Ranking antibody variants against a bacterial cold-shock protein

The target is a bacterial cold-shock protein: MAKGTIKKLVGDRGFGFIQQEDGTDLFFHRSQVMGTDFDSLNEGQAVSYEKARDPRRNKENAEKVTPA

The starting antibody Fv, numbered sequentially along each chain, is: VH: QITLKESGPTLVKPTQTLTLTCTFSGFSEDTDDIAFSWIRQPPGKALEWLASIWGDDEKFYNPSLKSRLTVTKDTSKNQVVLTMTNMDPVDTATYYCARETPYSIAYWGQGTLVTVSS VL: DIQMTQSPSSLSTSVGDRVTITCRASQDILSILAWYQQKPGKAPKLLIYDASYLESGVASRFSGSGSGTDFTFTISSLQPEDVATYFCQQGYAAPFTFGQGTKLEIK

Folding the sequences together gives this model.
Amino acid sequence: MAKGTIKKLVGDRGFGFIQQEDGTDLFFHRSQVMGTDFDSLNEGQAVSYEKARDPRRNKENAEKVTPA
Amino acid sequence: QITLKESGPTLVKPTQTLTLTCTFSGFSEDTDDIAFSWIRQPPGKALEWLASIWGDDEKFYNPSLKSRLTVTKDTSKNQVVLTMTNMDPVDTATYYCARETPYSIAYWGQGTLVTVSS
Amino acid sequence: DIQMTQSPSSLSTSVGDRVTITCRASQDILSILAWYQQKPGKAPKLLIYDASYLESGVASRFSGSGSGTDFTFTISSLQPEDVATYFCQQGYAAPFTFGQGTKLEIK
């Protein structure tokens, strides 16, 4: 379980980016938001998440994104 | 306003290489996690995804066609280019350029019919 | 590869009728399924994304539901302009794959 900060939300398409502790960004989709609605998230908000392989390509994404 | 338009030959002989260019406009930002895709549709048949090129230039190809496909992007020219080698009559289709809105495709070009025949 | 199986392959019904089309994925795709409308000679038009979210500018008579492997697309009251082919697409994993389509006609 990792911790990060929501950097960007693209609400009209239901995805966003978490700034990880190492300064890199990690993509997440609204289907991975737990414990709250995606539309209730705010940029700058602390979250916890799990890193997982993105099945669309050779990158990781965030799963189980939860308010911290 | 986002636009996409395919251009290239509409008639190709068997064994020739097809090159299609997608000219796009109206994108004010780019991100590593948004892709352009090429998708084709043979007459009367299902759509088939061919290739995607992501904002960080990562490329993915349909495994059944991977050896024949190359996709490149030049954002300075607002272009995405698909090359498909060794064309065959079964490759006759309408070819679409598209832009992903993650996990779906909201923006499609009008398509260009490419006919492969002698 | 994730196969998308769509049912029925064609449908003929009357203006005002409720239309239901189903799509089944060969493996779990969460809710990452889109529905498109395509009229002859035109590019596909996105209607529904993330299984149930209406694309901006799309009429409210269109709707979608489902998650996992089983998905449903509904037109609550068929209008003459809805004559088209409809198909689903999974955006979960490459290669991205499409249903074979449902041709919708008016009697």
């Amino acid at each position: 379980m990792a911790k990060g900060t929501i950097k960007k939300l693209v609400g009209d398409r239901g995805f966003g980016f978490i700034q990880q502790e190492d300064g890199t960004d990690l993509f997440f989709h609204r289907s991975q938001v737990m414990g709250t609605d995606f539309d209730s998230l705010n940029e700058g908000q602390a979250v916890s998440y799990e890193k997982a392989r993105d099945p669309r390509r050779n990158k990781e994404n965030a799963e189980k994104v939860t308010p911290a | 306003q986002i636009t996409l338009k395919e251009s290239g030959p509409t008639l190709v002989k068997p064994t020739q290489t097809l090159t299609l260019t997608c000219t796009f406009s109206g994108f004010s930002e780019d991100t590593d996690d948004i892709a352009f895709s090429w998708i084709r549709q043979p007459p009367g048949k299902a759509l088939e995804w061919l290739a995607s090129i992501w904002g960080d230039d990562e490329k993915f190809y349909n495994p059944s066609l991977k050896s024949r496909l190359t996709v490149t992007k030049d954002t300075s020219k607002n272009q995405v280019v698909l090359t498909m080698t060794n064309m065959d009559p079964v490759d006759t289709a309408t070819y679409y350029c598209a832009r992903e809105t993650p996990y779906s495709i909201a923006y499609w070009g009008q398509g260009t019919l490419v006919t492969v025949s002698s | 590869d994730i196969q998308m199986t769509q049912s029925p392959s064609s449908l003929s019904t009357s203006v005002g009728d409720r239309v239901t089309i189903t799509c089944r994925a060969s493996q779990d795709i969460l809710s990452i399924l889109a529905w498109y409308q395509q009229k002859p000679g035109k590019a596909p038009k996105l209607l529904i994304y993330d299984a149930s979210y209406l694309e901006s500018g799309v009429a409210s008579r269109f709707s979608g539901s489902g998650s996992g492997t089983d998905f449903t697309f509904t037109i609550s009251s068929l209008q003459p302009e809805d004559v088209a082919t409809y198909f689903c697409q999974q955006g979960y994993a490459a290669p991205f794959t499409f249903g074979q389509g449902t041709k919708l006609e008016i009697k």

None of these binders has been made or assayed; structures and binding outcomes alike are predictions.

1. Problem: Heavy P102, in CDR-H3, rests on target F15 and F27. Briefly, what does P102H do to binding? Solution: It impairs predicted binding, so the starting design remains the incumbent. No reliable pose emerges; a larger, polar histidine probably suits this aromatic patch less well than proline.

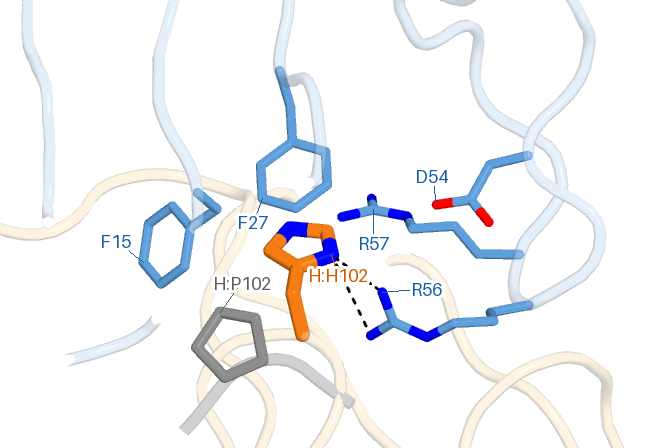
Heavy P102H near target F15 and F27, with the old side chain gray, the new one orange and target residues blue. Only one of the repeated predictions is pictured each time, with dashes for its possible hydrogen bonds; some don't hold up in repeat predictions, and the text doesn't count them.

2. Problem: Light Y53, in CDR-L2, lies against and hydrogen-bonds to target R30; light A94, in CDR-L3, grazes target P55 and R56. If our budget covers only improvements, does Y53E with A94E qualify? Solution: It doesn't; predicted binding falls sharply. Without a trustworthy pose or separate variants, neither glutamate can be singled out.

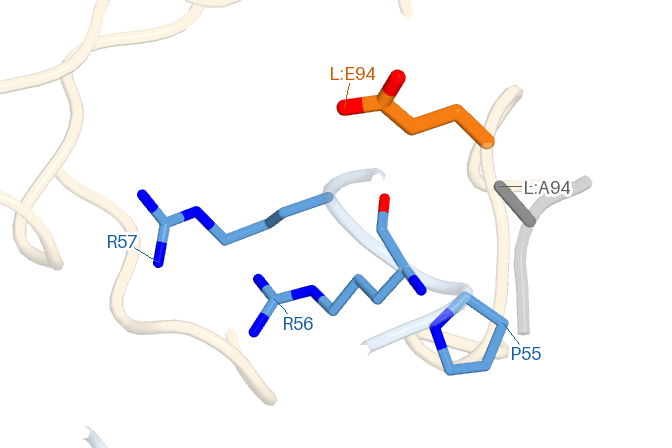
Light A94E beside target P55, R56 and R57.

3. Problem: Heavy A106, in CDR-H3, has no lasting target contact, while light F96, in CDR-L3, leans on target R56. Do A106P and F96L together push affinity up or down? Solution: Far up, by prediction, and both mutations enter the incumbent. Heavy P106 reaches target R13, light L96 keeps target R56, and heavy Y103 gains a hydrogen bond to target D54. Proline may steady the loop, but the credit cannot be divided.

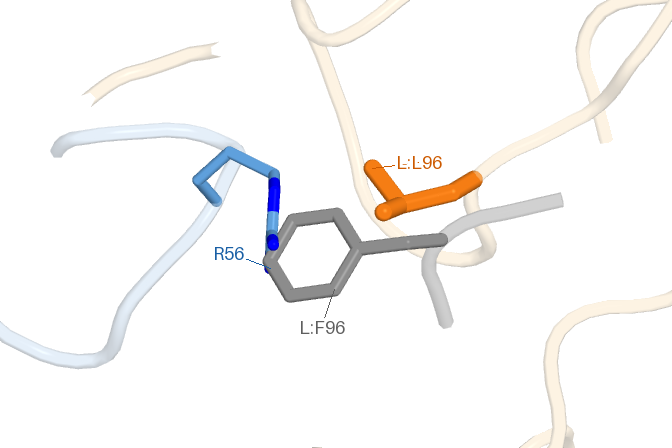
Light F96L beside target R56.

4. Problem: Heavy W54, in CDR-H2, lies against target R57. Say whether W54N raises binding. Solution: It doesn't; it greatly lowers predicted binding. The pose is uncertain, but a small, neutral amide plausibly cannot replace the broad ring against arginine.

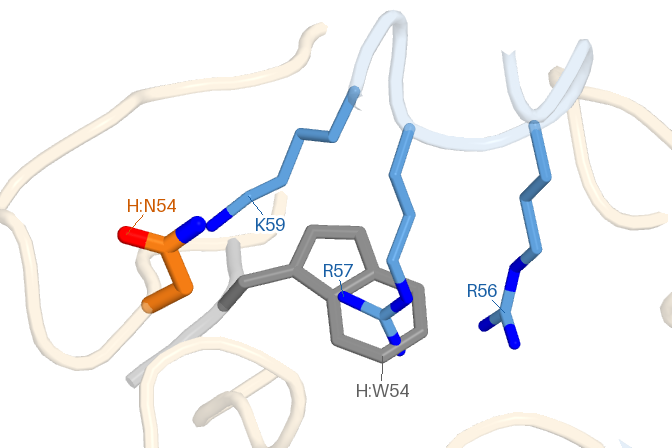
Heavy W54N with target R56, R57 and K59.

5. Problem: Heavy E58, in CDR-H2, salt-bridges target R57 and hydrogen-bonds to target N58. Light D50, in CDR-L2, does likewise with target R30 and H29, respectively. How do E58K and D50H together affect binding? Solution: They severely impair modelled binding. No dependable pose results; removing acids that face arginines is a likely cause.

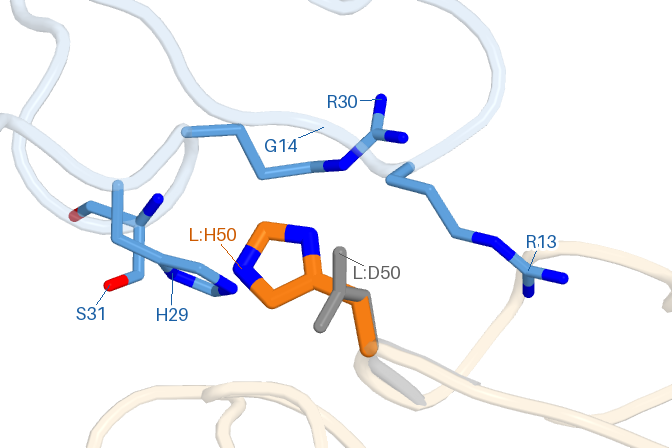
Light D50H, laid onto the earlier design's pose, near target H29 and R30.

6. Problem: Heavy Y103, in CDR-H3, touches target F27, H29 and R56 and hydrogen-bonds to target D54; light D50 holds target H29 and R30. Does Y103D with D50Y qualify as an improvement? Solution: It doesn't; computed binding drops steeply. The pose is unresolved, and the lost ring, the lost salt bridge or both may be responsible.

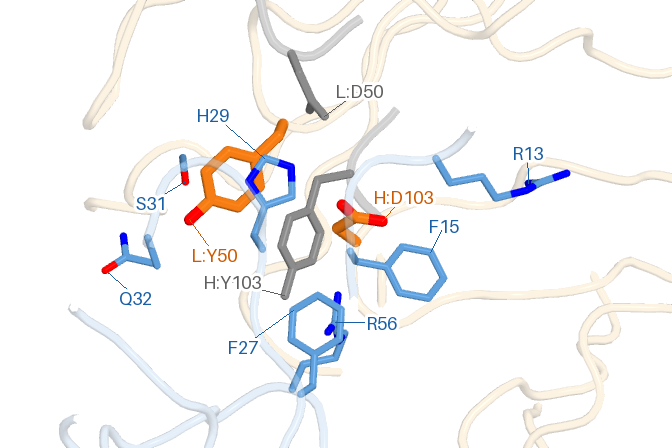
Heavy Y103D and light D50Y among target F27, H29 and R56.

7. Problem: Heavy F60, in CDR-H2, contacts target R56, R57 and N58. Which way do you think F60L moves affinity? Solution: Up, in the prediction, making this the incumbent. Leucine touches only target R57, so the contacts do not explain the gain.

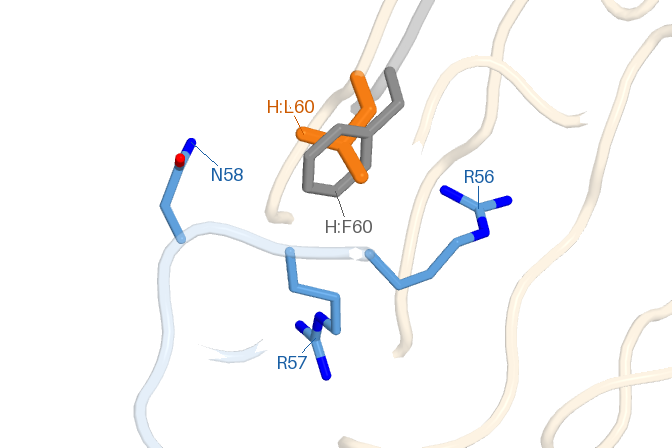
Heavy F60L beside target R56, R57 and N58.

8. Problem: Light L30, in CDR-L1, sits against target S31. Say whether L30R raises binding. Solution: It doesn't; it lowers predicted binding. Arginine pairs with target E63, but heavy E100 loses its salt bridge to target R56, and heavy Y103 its hydrogen bond to target D54. Such losses seem to outweigh the gains.

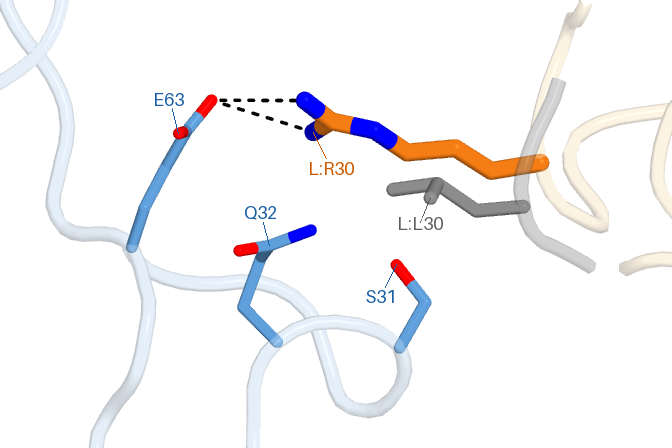
Light L30R with target S31, Q32 and E63.

9. Problem: Heavy W54 now lies against target R56 and R57. Briefly, what does W54E do? Solution: It has little predicted effect, and the incumbent stays. Glutamate salt-bridges target R57 and K59, while heavy D56 and E58 lose their bridges to that arginine. Charge pairing apparently makes up for the ring, with no net gain.

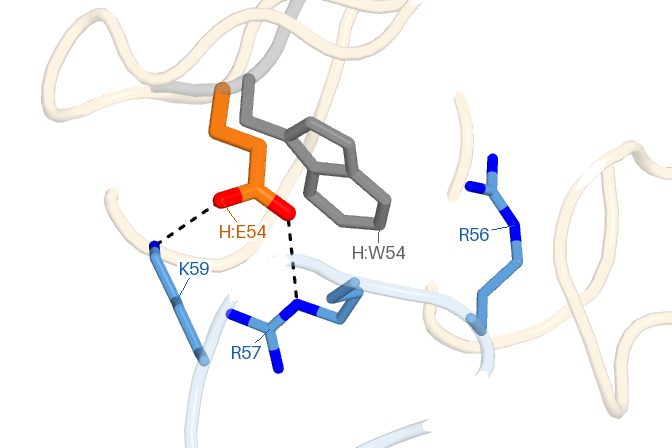
Heavy W54E with target R56, R57 and K59.

10. Problem: Heavy D56, in CDR-H2, forms salt bridges with target R57 and K59. Does D56Q earn a place in our budget? Solution: It doesn't; expected binding goes down. Glutamine holds no stable target contact, suggesting that the negative charge matters here.

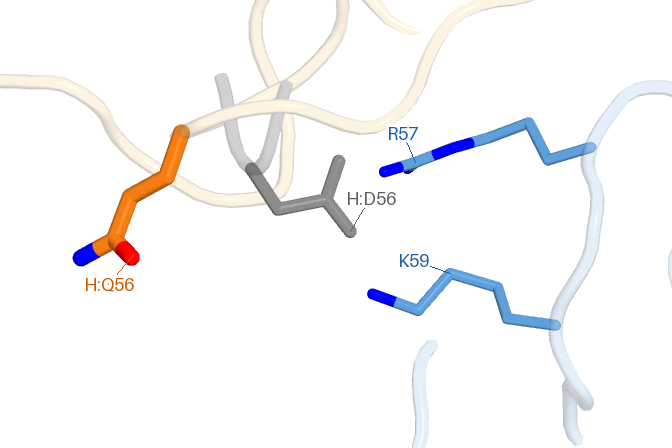
Heavy D56Q near target R57 and K59.

11. Problem: Consider again heavy W54, against target R56 and R57. Does W54S push affinity up or down? Solution: Down, as modelled. Serine only brushes target K59. Like asparagine, it offers neither a broad ring nor a negative charge, and this position seems to need one or the other.

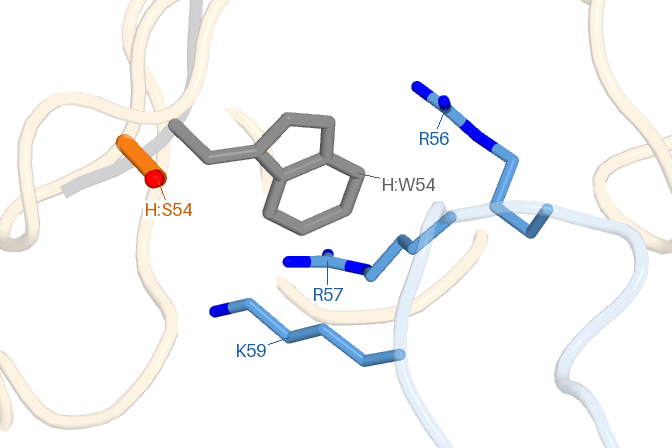
Heavy W54S with target R56, R57 and K59.

12. Problem: Heavy S52, in CDR-H2, hydrogen-bonds to target R56, and heavy T101, in CDR-H3, to target R13. Say whether S52E with T101Y raises binding. Solution: It doesn't; predicted binding is about flat, and neither is kept. Glutamate salt-bridges target R56 and tyrosine rests on target R13, perhaps an even trade for the hydrogen bonds.

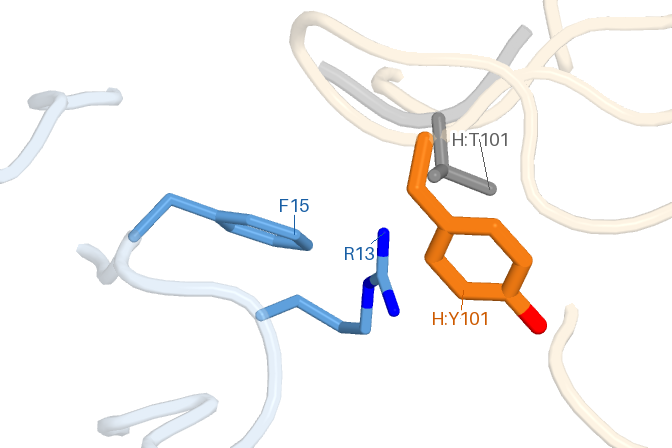
Heavy T101Y beside target R13 and F15.

13. Problem: Heavy L60 touches target R57, and light E55, in CDR-L2, salt-bridges target R13. What do L60Q and E55W together do to binding? Solution: Essentially nothing, by prediction, so the incumbent stands. Glutamine hydrogen-bonds to target R56, while tryptophan merely skims target D12. A gain may offset a loss, or both mutations may matter little.

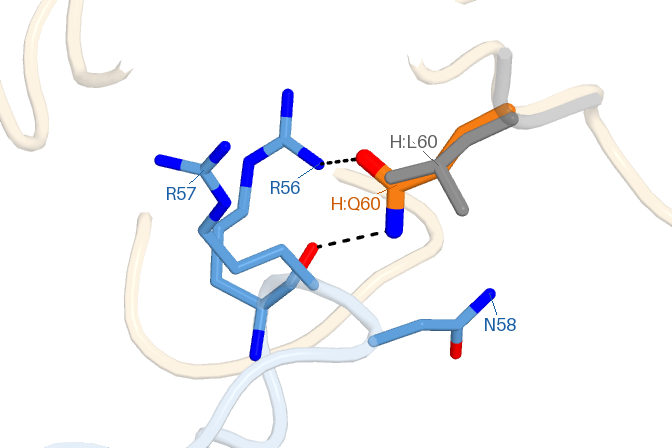
Heavy L60Q with target R56, R57 and N58.

14. Problem: Heavy Y103 contacts target F27, H29, D54 and R56, and light Y53 hydrogen-bonds to target R30. Does Y103K with Y53L qualify for our budget? Solution: It doesn't; computed binding declines. Lysine keeps target H29 and pairs with target D54, but gives up target F27 and R56. Leucine touches target R30 without hydrogen bonding, and light D50 loses its salt bridge there. Either tyrosine could be the costly loss.

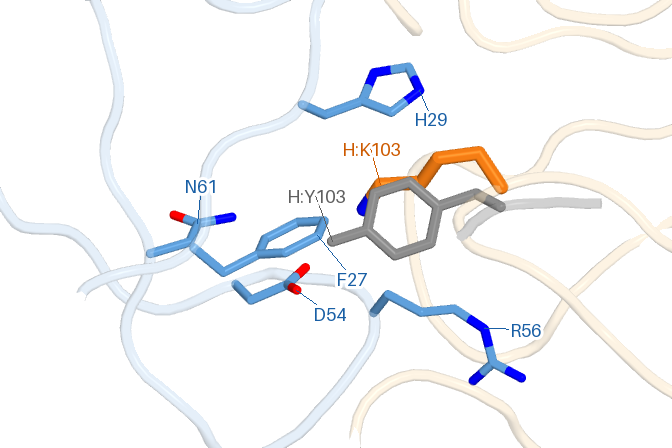
Heavy Y103K among target F27, H29, D54 and R56.

15. Problem: Light D50 hydrogen-bonds to target H29 and salt-bridges target R30. In your opinion, which way does D50E move affinity? Solution: Down, in the prediction. Both interactions survive, but the heavy E100 bridge to target R56 and the heavy Y103 hydrogen bond to target D54 disappear, as in round 8. The longer side chain may nudge the partners out of register.

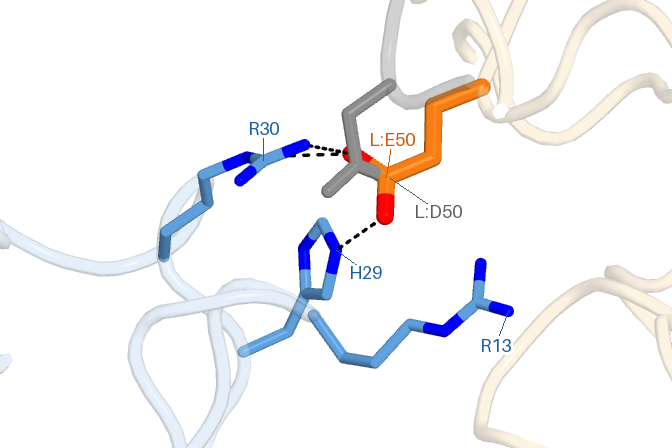
Light D50E near target R13, H29 and R30.

16. Problem: Heavy T101 hydrogen-bonds to target R13, which light E55 salt-bridges. Say whether T101A with E55T raises binding. Solution: It doesn't; modelled binding is roughly level, and the incumbent stays. Alanine scarcely reaches target R13 and threonine makes no persistent contact, so these polar links appear dispensable.

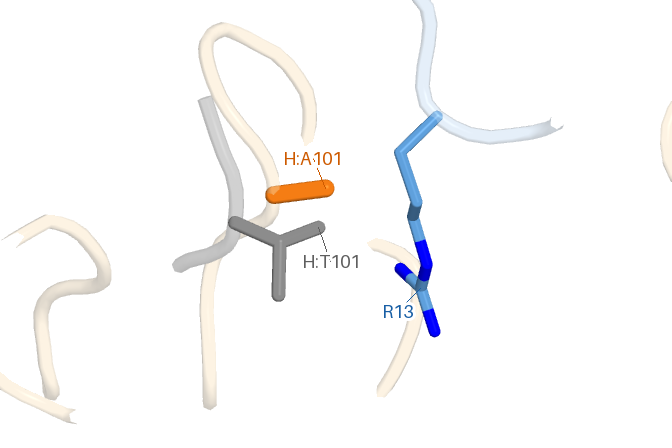
Heavy T101A beside target R13.

17. Problem: Heavy D33, in CDR-H1, rests against target F17. Briefly, what does D33V do to binding? Solution: It greatly improves predicted binding and joins the incumbent. Valine nestles against target F15, F17 and F27. A branched hydrocarbon probably suits these rings better than a carboxylate, which is costly to strip of water.

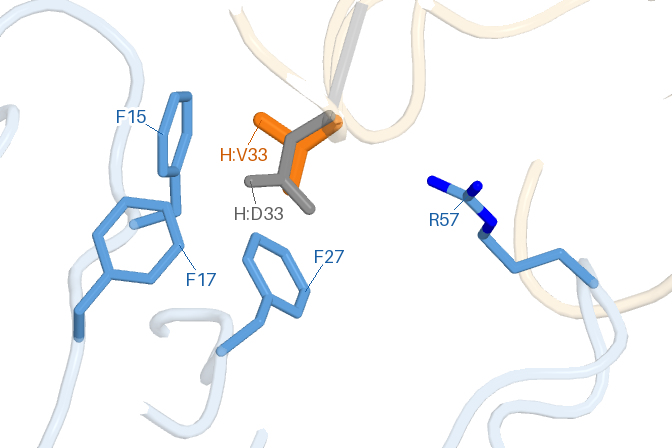
Heavy D33V with target F15, F17 and F27.

The best design, predicted to bind far better than the start, carries heavy D33V, F60L and A106P with light F96L: VH: QITLKESGPTLVKPTQTLTLTCTFSGFSEDTDVIAFSWIRQPPGKALEWLASIWGDDEKLYNPSLKSRLTVTKDTSKNQVVLTMTNMDPVDTATYYCARETPYSIPYWGQGTLVTVSS VL: DIQMTQSPSSLSTSVGDRVTITCRASQDILSILAWYQQKPGKAPKLLIYDASYLESGVASRFSGSGSGTDFTFTISSLQPEDVATYFCQQGYAAPLTFGQGTKLEIK

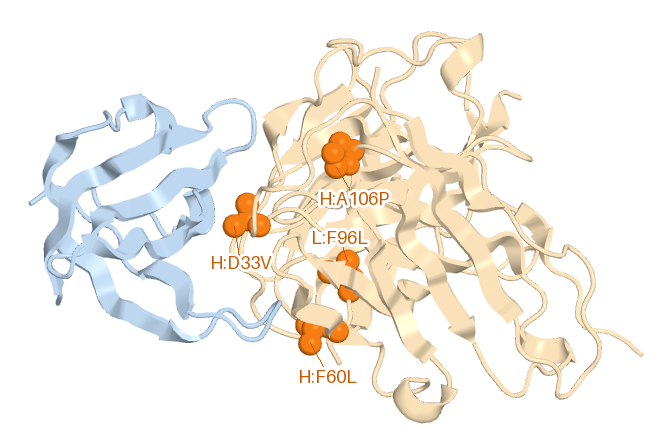
The final complex, with the target pale blue, the binder pale orange and side chains that differ from the start as orange spheres.

What, then, does this target want? The predictions favor compact, nonpolar side chains on the patch of target F15, F17 and F27, supplied by heavy V33 and P102. Beside them, heavy Y103 offers both a ring and a hydrogen bond, though it is only ever changed alongside another residue.

Against the basic loop of target R56, R57 and K59, they favor an acid at heavy 56, tryptophan or glutamate at heavy 54, and leucine over phenylalanine at heavy 60; heavy E58 and E100 add salt bridges. At target H29 and R30, they favor the short acid of light D50, with light Y53 alongside. Heavy P106 and light L96 are favored as a pair, while heavy 101 and light 55 appear tolerant.

The predictions argue against small neutral residues at heavy 54, histidine at heavy 102 and aspartate at heavy 33. They also disfavor arginine at light 30 and glutamate at light 50, where a sound local salt bridge comes with lost contacts elsewhere.